# Mutating a minibinder against a DUF1223 domain-containing protein

The target was a DUF1223 domain-containing protein from Burkholderiales, or possibly one domain of it.

Target sequence: MKKLLLGGALALAAQSAWALGCSATSGAQTVALVELYTSEGCSSCPPADAFLASRRSAGLHAGQAVLLALHVDYWNYIGWTDPFSRKAFTERQRWLSDLAHTRTIYTPEFFVAGKELRNWEGGLNAAVARINAMPARAGIAIKLDAPAAAGLPVRIDAQGPPGAALHVALIQQSATSKVTAGENGGRTLKHAFVVRDWLAPTVLGKDGKASLARWLTLPPGATPDTMGVSAFVQTDQGDVLQALTLNACPAQAAKTL

Starting minibinder, 63 residues: NDDDLFDMVRREVEKFLEDNPGLKAYLRPFRDDDDKKFIVRVIIKDEDDREVYDFKVKFDLDD

Co-folded model of the target and the binder:
Amino acid sequence: MKKLLLGGALALAAQSAWALGCSATSGAQTVALVELYTSEGCSSCPPADAFLASRRSAGLHAGQAVLLALHVDYWNYIGWTDPFSRKAFTERQRWLSDLAHTRTIYTPEFFVAGKELRNWEGGLNAAVARINAMPARAGIAIKLDAPAAAGLPVRIDAQGPPGAALHVALIQQSATSKVTAGENGGRTLKHAFVVRDWLAPTVLGKDGKASLARWLTLPPGATPDTMGVSAFVQTDQGDVLQALTLNACPAQAAKTL
Amino acid sequence: NDDDLFDMVRREVEKFLEDNPGLKAYLRPFRDDDDKKFIVRVIIKDEDDREVYDFKVKFDLDD
């Protein structure tokens, strides 16, 4: 009498796109947070950008890794102002470096679950697999309503150790930029998983919980079908306890609003 | 290899920074295939975000 045909994991993955809006909930294993610090003003950065962009088609799924590209601002004064750059991303890179007791930061630089990965081209898959083998120490649920006009409504619930922080980022899945000056002058650069906004962190309370509901403003020129939301829980010691990413609902629904 | 050369430069910059609190460094490795060099640009800034040093460390790649 057991109906096992409903236990197919593949059916559950397909169903997440058809709920009332888009939703996802983190699982029992830790998803690796992968952060690339990069710049359009950095001539050694395009190969790292391309590497990051290729990870999904190379089989690194969203259930294994959340992928982020963070554009730093410290090359902006040497010939090209990177339109994706934010001082806050440089400050985060410095913070991660300070936790590792270093005062040098560089581009391109990878972090996996808050730890620098020097040999990213050969070492990323193994680093992700090590994180995925660990039981999650936090939980995250993301609910996205259909995009409207200039915004993306998001609700996020997190649980974990009290005092850890919930971080939320608006991600543009792909972007193209014509660079007219500086080290990459005359090139058209392609980016993936570009962080376009980063919310103030929400600290988990004494009950080990945090909730937020926000209206994320889409950046100029972005369409809802190119966007997504990534969230993660990180301690003040830099440990990433869980991560989750969710693409926005289909643009067709957004355009009919 | 290029990672070893970069790490060598980074360690020397870190040593310098140990003796100079308040300074911070920004490194950019790159390869110049035409001149067959590996280059690390090093920019050092003070607490006010003013550039104090800007230099390149160059390594020949045809050895």
């Amino acid at each position: 009498m057991k109906k096992l045909l409903l236990g197919g994991a593949l059916a559950l993955a397909a169903q997440s796109a058809w709920a009332l809006g888009c939703s996802a909930t983190s699982g029992a294993q830790t998803v690796a947070l992968v952060e690339l610090y990069t710049s359009e003003g950095c001539s050694s950065c395009p190969p790292a950008d391309a590497f990051l962009a290729s990870r999904r088609s190379a089989g690194l799924h969203a259930g294994q890794a959340v992928l982020l590209a963070l554009h730093v601002d410290y090359w902006n004064y040497i010939g090209w102002t990177d339109p994706f750059s934010r001082k806050a991303f440089t400050e985060r890179q410095r913070w991660l470096s300070d936790l590792a007791h270093t005062r040098t930061i560089y581009t391109p630089e990878f972090f996996v679950a808050g730890k620098e990965l020097r040999n990213w081209e050969g070492g990323l898959n193994a680093a992700v697999a090590r994180i995925n083998a660990m039981p999650a120490r936090a939980g995250i649920a993301i609910k996205l309503d259909a995009p409207a006009a200039a915004g993306l409504p998001v609700r996020i619930d997190a649980q974990g150790p009290p005092g850890a922080a919930l971080h939320v980022a608006l991600i543009q899945q792909s972007a193209t930029s014509k660079v007219t000056a500086g080290e990459n002058g005359g090139r058209t650069l392609k980016h993936a998983f570009v962080v376009r906004d980063w919310l103030a962190p929400t600290v988990l309370g004494k009950d080990g919980k945090a909730s937020l509901a926000r209206w994320l403003t889409l950046p100029p020129g972005a369409t809802p079908d190119t966007m997504g939301v990534s969230a993660f829980v990180q301690t003040d010691q830099g440990d990433v306890l869980q991560a989750l990413t969710l693409n926005a609902c289909p643009a067709q629904a957004a355009k009919t609003l | 290899n290029d990672d070893d050369l970069f790490d060598m430069v980074r360690r020397e910059v870190e040593k310098f920074l140990e003796d100079n609190p308040g300074l911070k460094a920004y490194l950019r490795p790159f390869r110049d295939d035409d001149d067959k060099k590996f280059i690390v640009r090093v920019i050092i800034k003070d607490e006010d975000d003013r550039e104090v040093y800007d230099f390149k460390v160059k390594f020949d790649l045809d050895d």

The target's site centred on an exposed strand, T104 to Y106, and the preceding loop residue R103. Around it lay helix residue R94, a loop running from G41 to S44, a hydrophobic patch including Y74 and W75, and the charged E116, R118 and E183. The binder paired its first strand with the target's strand and laid its first helix against target T104, Y106 and R118.

All structures and outcomes described here are computed predictions, untested by experiment.

Trial 1. The first mutation was K to W at position 24, in the binder's first strand, where lysine had rested against target R94. The result was a predicted gain, and the mutation was kept. Tryptophan retained that contact and also reached target D98 and R103, although binder Y26 lost touch with target W75. The broad ring probably offered the two arginines more surface to lie against.

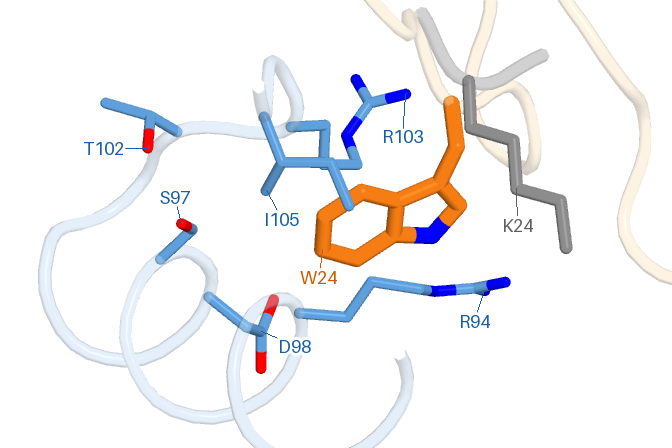
K to W at position 24 near target R94, D98 and R103, with the old side chain gray, the new one orange and target residues blue. Only one of the repeated predictions is pictured each time, with dashes for its possible hydrogen bonds; only those that persist from model to model count as bonds in the text.

Trial 2. Binder L27, in the first strand, touched target T104 and shared a backbone hydrogen bond with target I105. With L to Y at position 27, the modelled interface deteriorated relative to the best design so far, so leucine stayed. Tyrosine added contact with target Y106, but binder R10 lost its hydrogen bonds to target T104, and binder F6 parted from target R118. The larger ring may have crowded the helix.

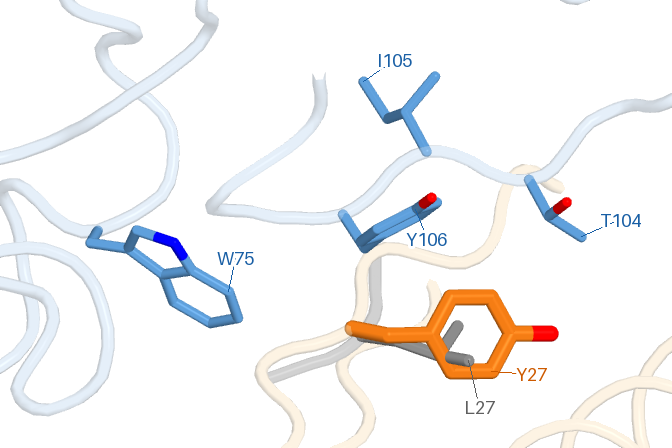
L to Y at position 27, with target W75, T104, I105 and Y106.

Trial 3. Next came D to H at position 3, in the first helix, where aspartate had made a backbone hydrogen bond to target R118. A predicted loss followed, and the mutation was dropped. Histidine only grazed R118, and binder R10, V13 and E14 each lost a contact with target R103 or T104. An acid near R118 probably helped to hold the helix in place.

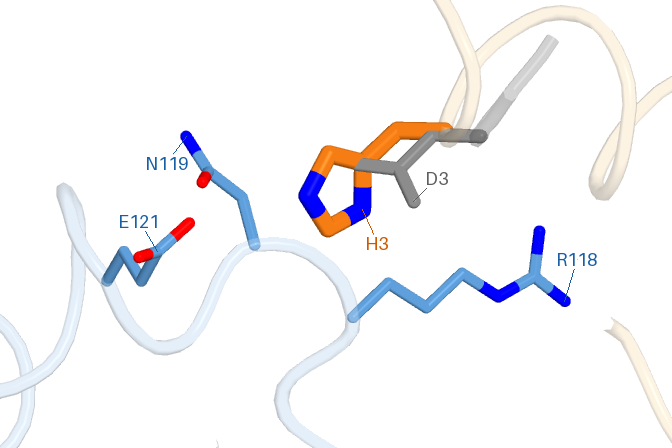
D to H at position 3, with target R118, N119 and E121.

Trial 4. The mutation L to W at position 23 altered a binder loop residue whose backbone hydrogen-bonded to target R103. The modelled interface improved, and tryptophan was carried forward. The backbone bond persisted, and elsewhere binder R41 came to rest on target I78. The ring itself found no new partner, so the contacts did not readily explain the gain.

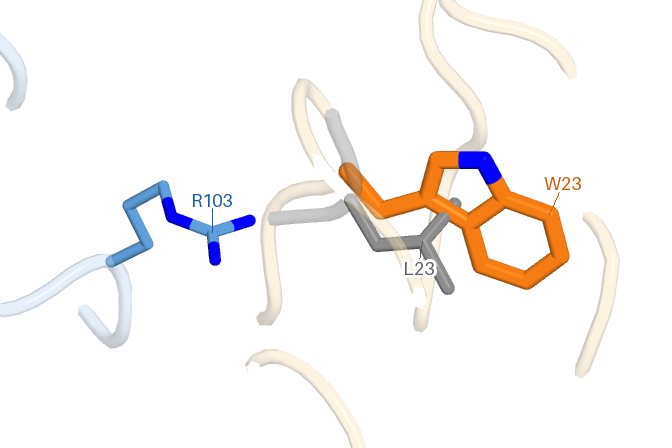
L to W at position 23, beside target R103.

Trial 5. Two first-strand mutations came together, A to G at position 25 and R to E at position 28. Alanine had touched target T104 and paired with the backbone of target R103 and I105, while arginine had lain against target C42 and W75 and formed a salt bridge with target E183. The pair brought a predicted gain, and both were kept. Glycine preserved the pairing but lost the T104 contact. Glutamate retained the packing and hydrogen-bonded to the backbone of target S43 and S44 and to the S44 side chain. Binder E14 also gained contact with target R103, and binder D54 with target Y77. Backbone amides and a serine hydroxyl suit a carboxylate, which may have outweighed repulsion from target E183, though this trial could not separate the two mutations.

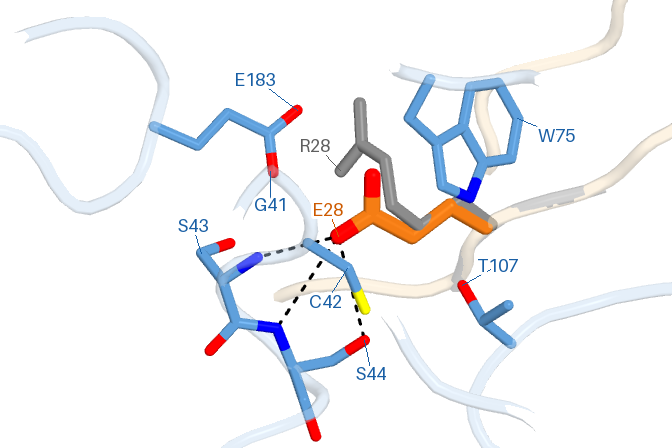
R to E at position 28, with target C42, S43, S44, W75 and E183.

Trial 6. This trial combined E to I at position 18 with W to P at position 24. The helix glutamate had only brushed target R103, whereas the strand tryptophan had covered target R94, S97, D98 and R103. The predicted loss was large, and neither mutation was kept. Isoleucine made no lasting contact, proline scarcely reached the two arginines, and binder N20 and W23 lost their backbone bonds to R103. Proline was the likelier cause, since it removed the broad ring and fits poorly in strands, but it was not tested alone.

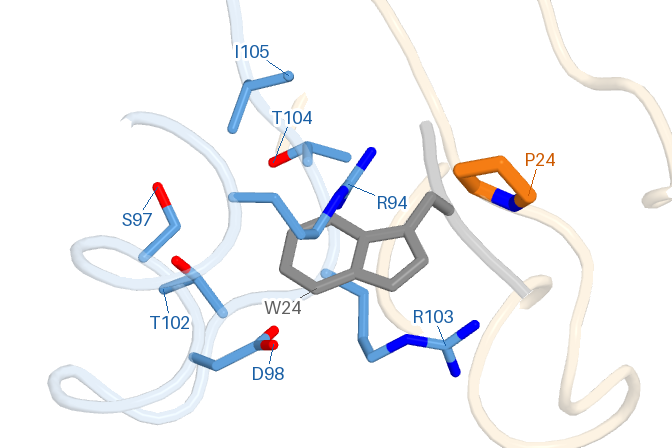
W to P at position 24, with target R94, S97, D98 and R103.

Trial 7. G to A at position 25 was paired with K to R at position 36. Glycine had bonded to the backbone of target R103 and I105, and the second-strand lysine had no regular target partner. The prediction hardly moved, so the best design so far stood. Alanine regained contact with target T104, arginine found no partner, and the contacts that binder E14 and D54 had gained in trial 5 disappeared. Restoring alanine apparently cost little, suggesting that binder E28 had supplied most of that earlier gain.

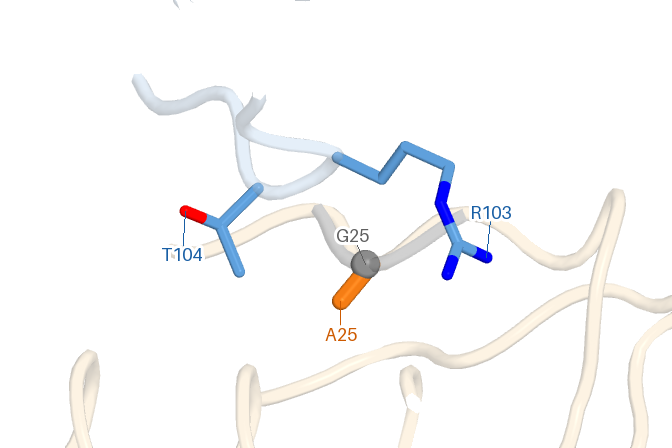
G to A at position 25, with target R103 and T104.

Trial 8. The mutations were F to Y at position 6, where the helix leaned on target Y106 and R118, and G to F at position 22, where a loop skimmed target R103. The modelled interface deteriorated, and both were discarded. Each new residue kept its predecessor's contacts, while binder E14 and D54 lost the same ones as in the neutral trial 7. The contacts thus left the loss unexplained, though burying a hydroxyl or replacing a flexible loop glycine could have been costly.

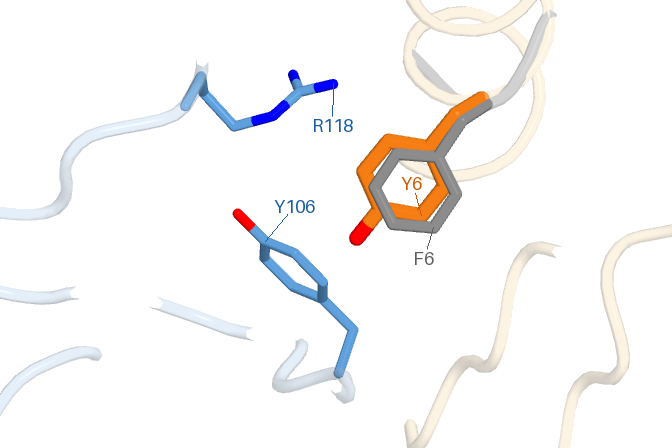
F to Y at position 6, with target Y106 and R118.

Trial 9. D to E at position 49 lengthened a binder loop acid that had formed a salt bridge with target R94. There was no clear predicted gain or loss, and aspartate remained. Glutamate bridged to both K87 and R94 of the target, while binder D54 lost its hydrogen bond to target Y77. These changes may have cancelled out, and exposed salt bridges often add little.

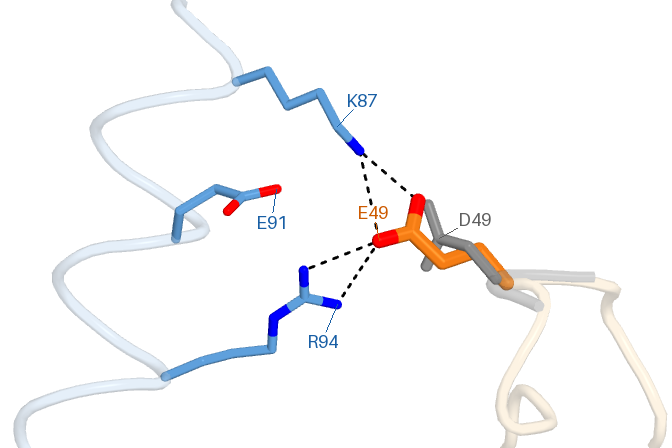
D to E at position 49, with target K87, E91 and R94.

Trial 10. In the first strand, binder P29 had made a backbone hydrogen bond to target S44. P to D at position 29 left the prediction essentially level and was not adopted. Aspartate hardly met S44, and binder E28 lost its bonds to that serine while keeping the one to target S43. The S44 bonds therefore seemed dispensable.

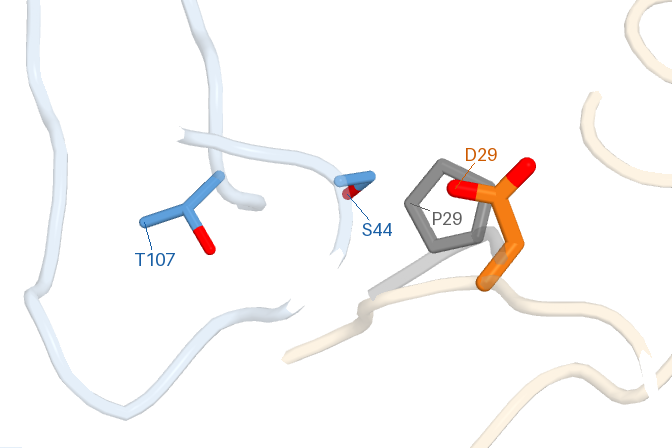
P to D at position 29, with target S44 and T107.

Trial 11. L to M at position 27 replaced the leucine that touched target T104 and paired with the backbone of target I105 and T107. The modelled interface held steady, and leucine was retained. Methionine reproduced all of those contacts. Taken with trial 2, this suggested room for an aliphatic side chain but less for a bulky aromatic one.

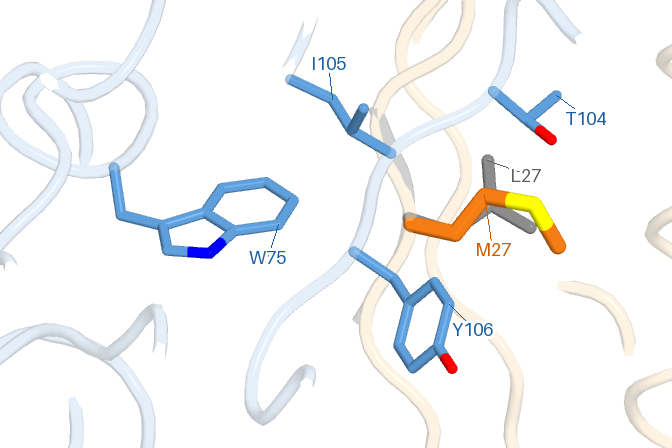
L to M at position 27, with target W75, T104, I105 and Y106.

Trial 12. The next mutation was E to F at position 28, where glutamate had lain against target C42 and W75 and hydrogen-bonded to target S43 and S44. The modelled interface deteriorated sharply, so glutamate stayed. The variant could not be placed reliably on the target, leaving its contacts unknown. Arginine and glutamate had both been accommodated here, so a rigid, nonpolar ring probably fitted badly beside this polar loop.

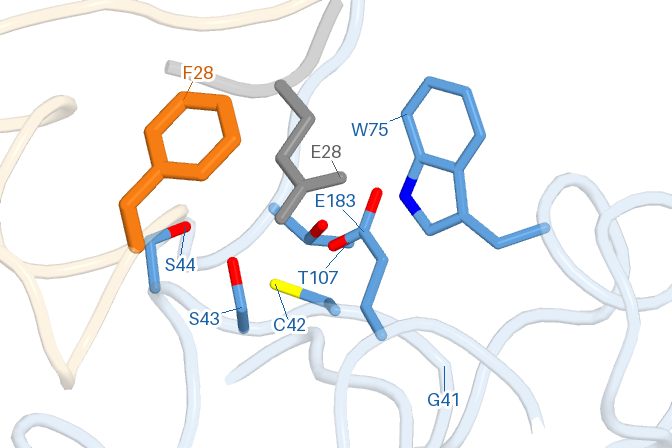
E to F at position 28, laid onto the earlier design's pose, with target C42, S43, S44, W75 and E183.

Trial 13. In the second strand, R to M at position 41 replaced an arginine resting on target I78. The prediction was much the same, and the mutation was set aside. Methionine touched both W75 and I78 of the target. Arginine's aliphatic stem may already have provided most of the useful packing.

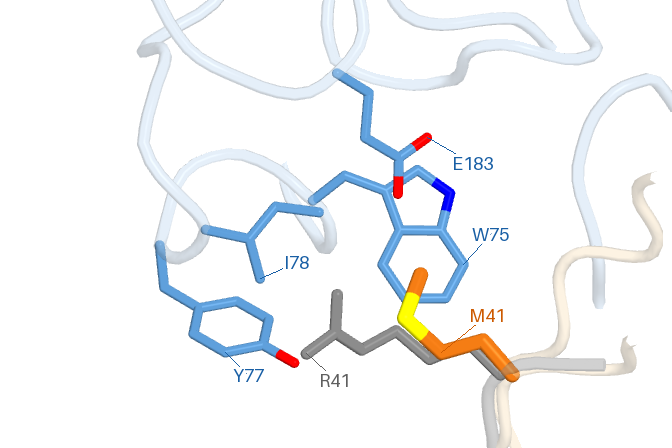
R to M at position 41, with target W75, Y77 and I78.

Trial 14. Binder Y26, in the first strand, had nestled against target Y74, R94 and I105 and hydrogen-bonded to R94. Y to S at position 26 made little predicted difference, and tyrosine was retained. Serine touched only target Y74, but binder W24 now reached target I105. That neighbouring ring may have compensated, or the tyrosine's contacts may have mattered less than they appeared to.

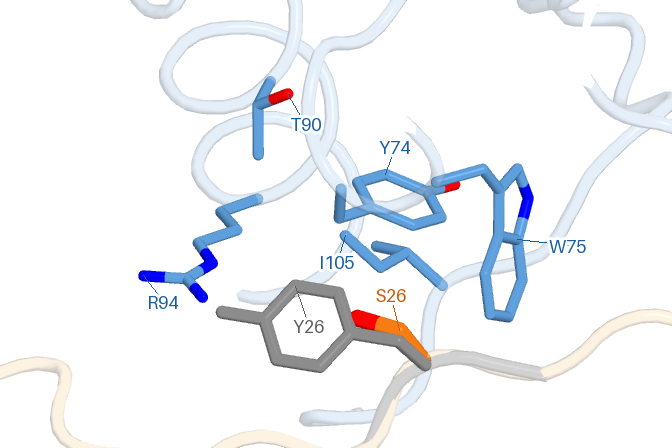
Y to S at position 26, with target Y74, R94 and I105.

Trial 15. E to D at position 18 shortened a helix acid that lay just within reach of target R103. The modelled interface neither improved nor deteriorated appreciably, and glutamate stayed. Aspartate made the same glancing contact, as might be expected at the rim of a site.

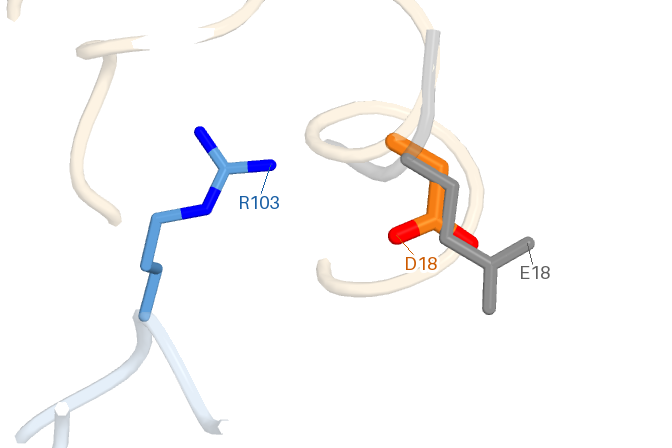
E to D at position 18, beside target R103.

The best design overall came from trial 5. It carried L to W at position 23, K to W at position 24, A to G at position 25 and R to E at position 28. Together these gave a large predicted gain over the start and a confidently modelled interface.

Final sequence: NDDDLFDMVRREVEKFLEDNPGWWGYLEPFRDDDDKKFIVRVIIKDEDDREVYDFKVKFDLDD

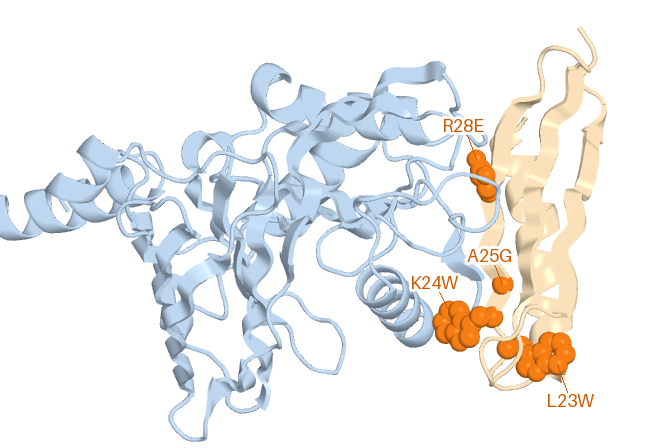
The final complex, with the target pale blue, the binder pale orange and the side chains that differ from the start shown as orange spheres.

The predictions favored a binder that paired its backbone at positions 25 and 27 with target R103, I105 and T107. Along that binder strand, they favored tryptophan at 24 against target R94 and R103, glycine or alanine at 25, leucine or methionine at 27, and glutamate at 28 facing the target's S43 loop. Tryptophan at binder position 23 also helped, for unclear reasons. In the binder's helix, D3 and D7 supplied acids for target R118, F6 covered target Y106, and R10 and E14 hydrogen-bonded to target T104, although only D3 among these was mutated alone. Binder positions 18, 26, 29, 41 and 49 each tolerated a substitution without benefit. The predictions disfavored histidine at 3, tyrosine at 27 and especially phenylalanine at 28. They also disfavored tyrosine at 6 combined with phenylalanine at 22 and, more strongly, proline at 24 combined with isoleucine at 18.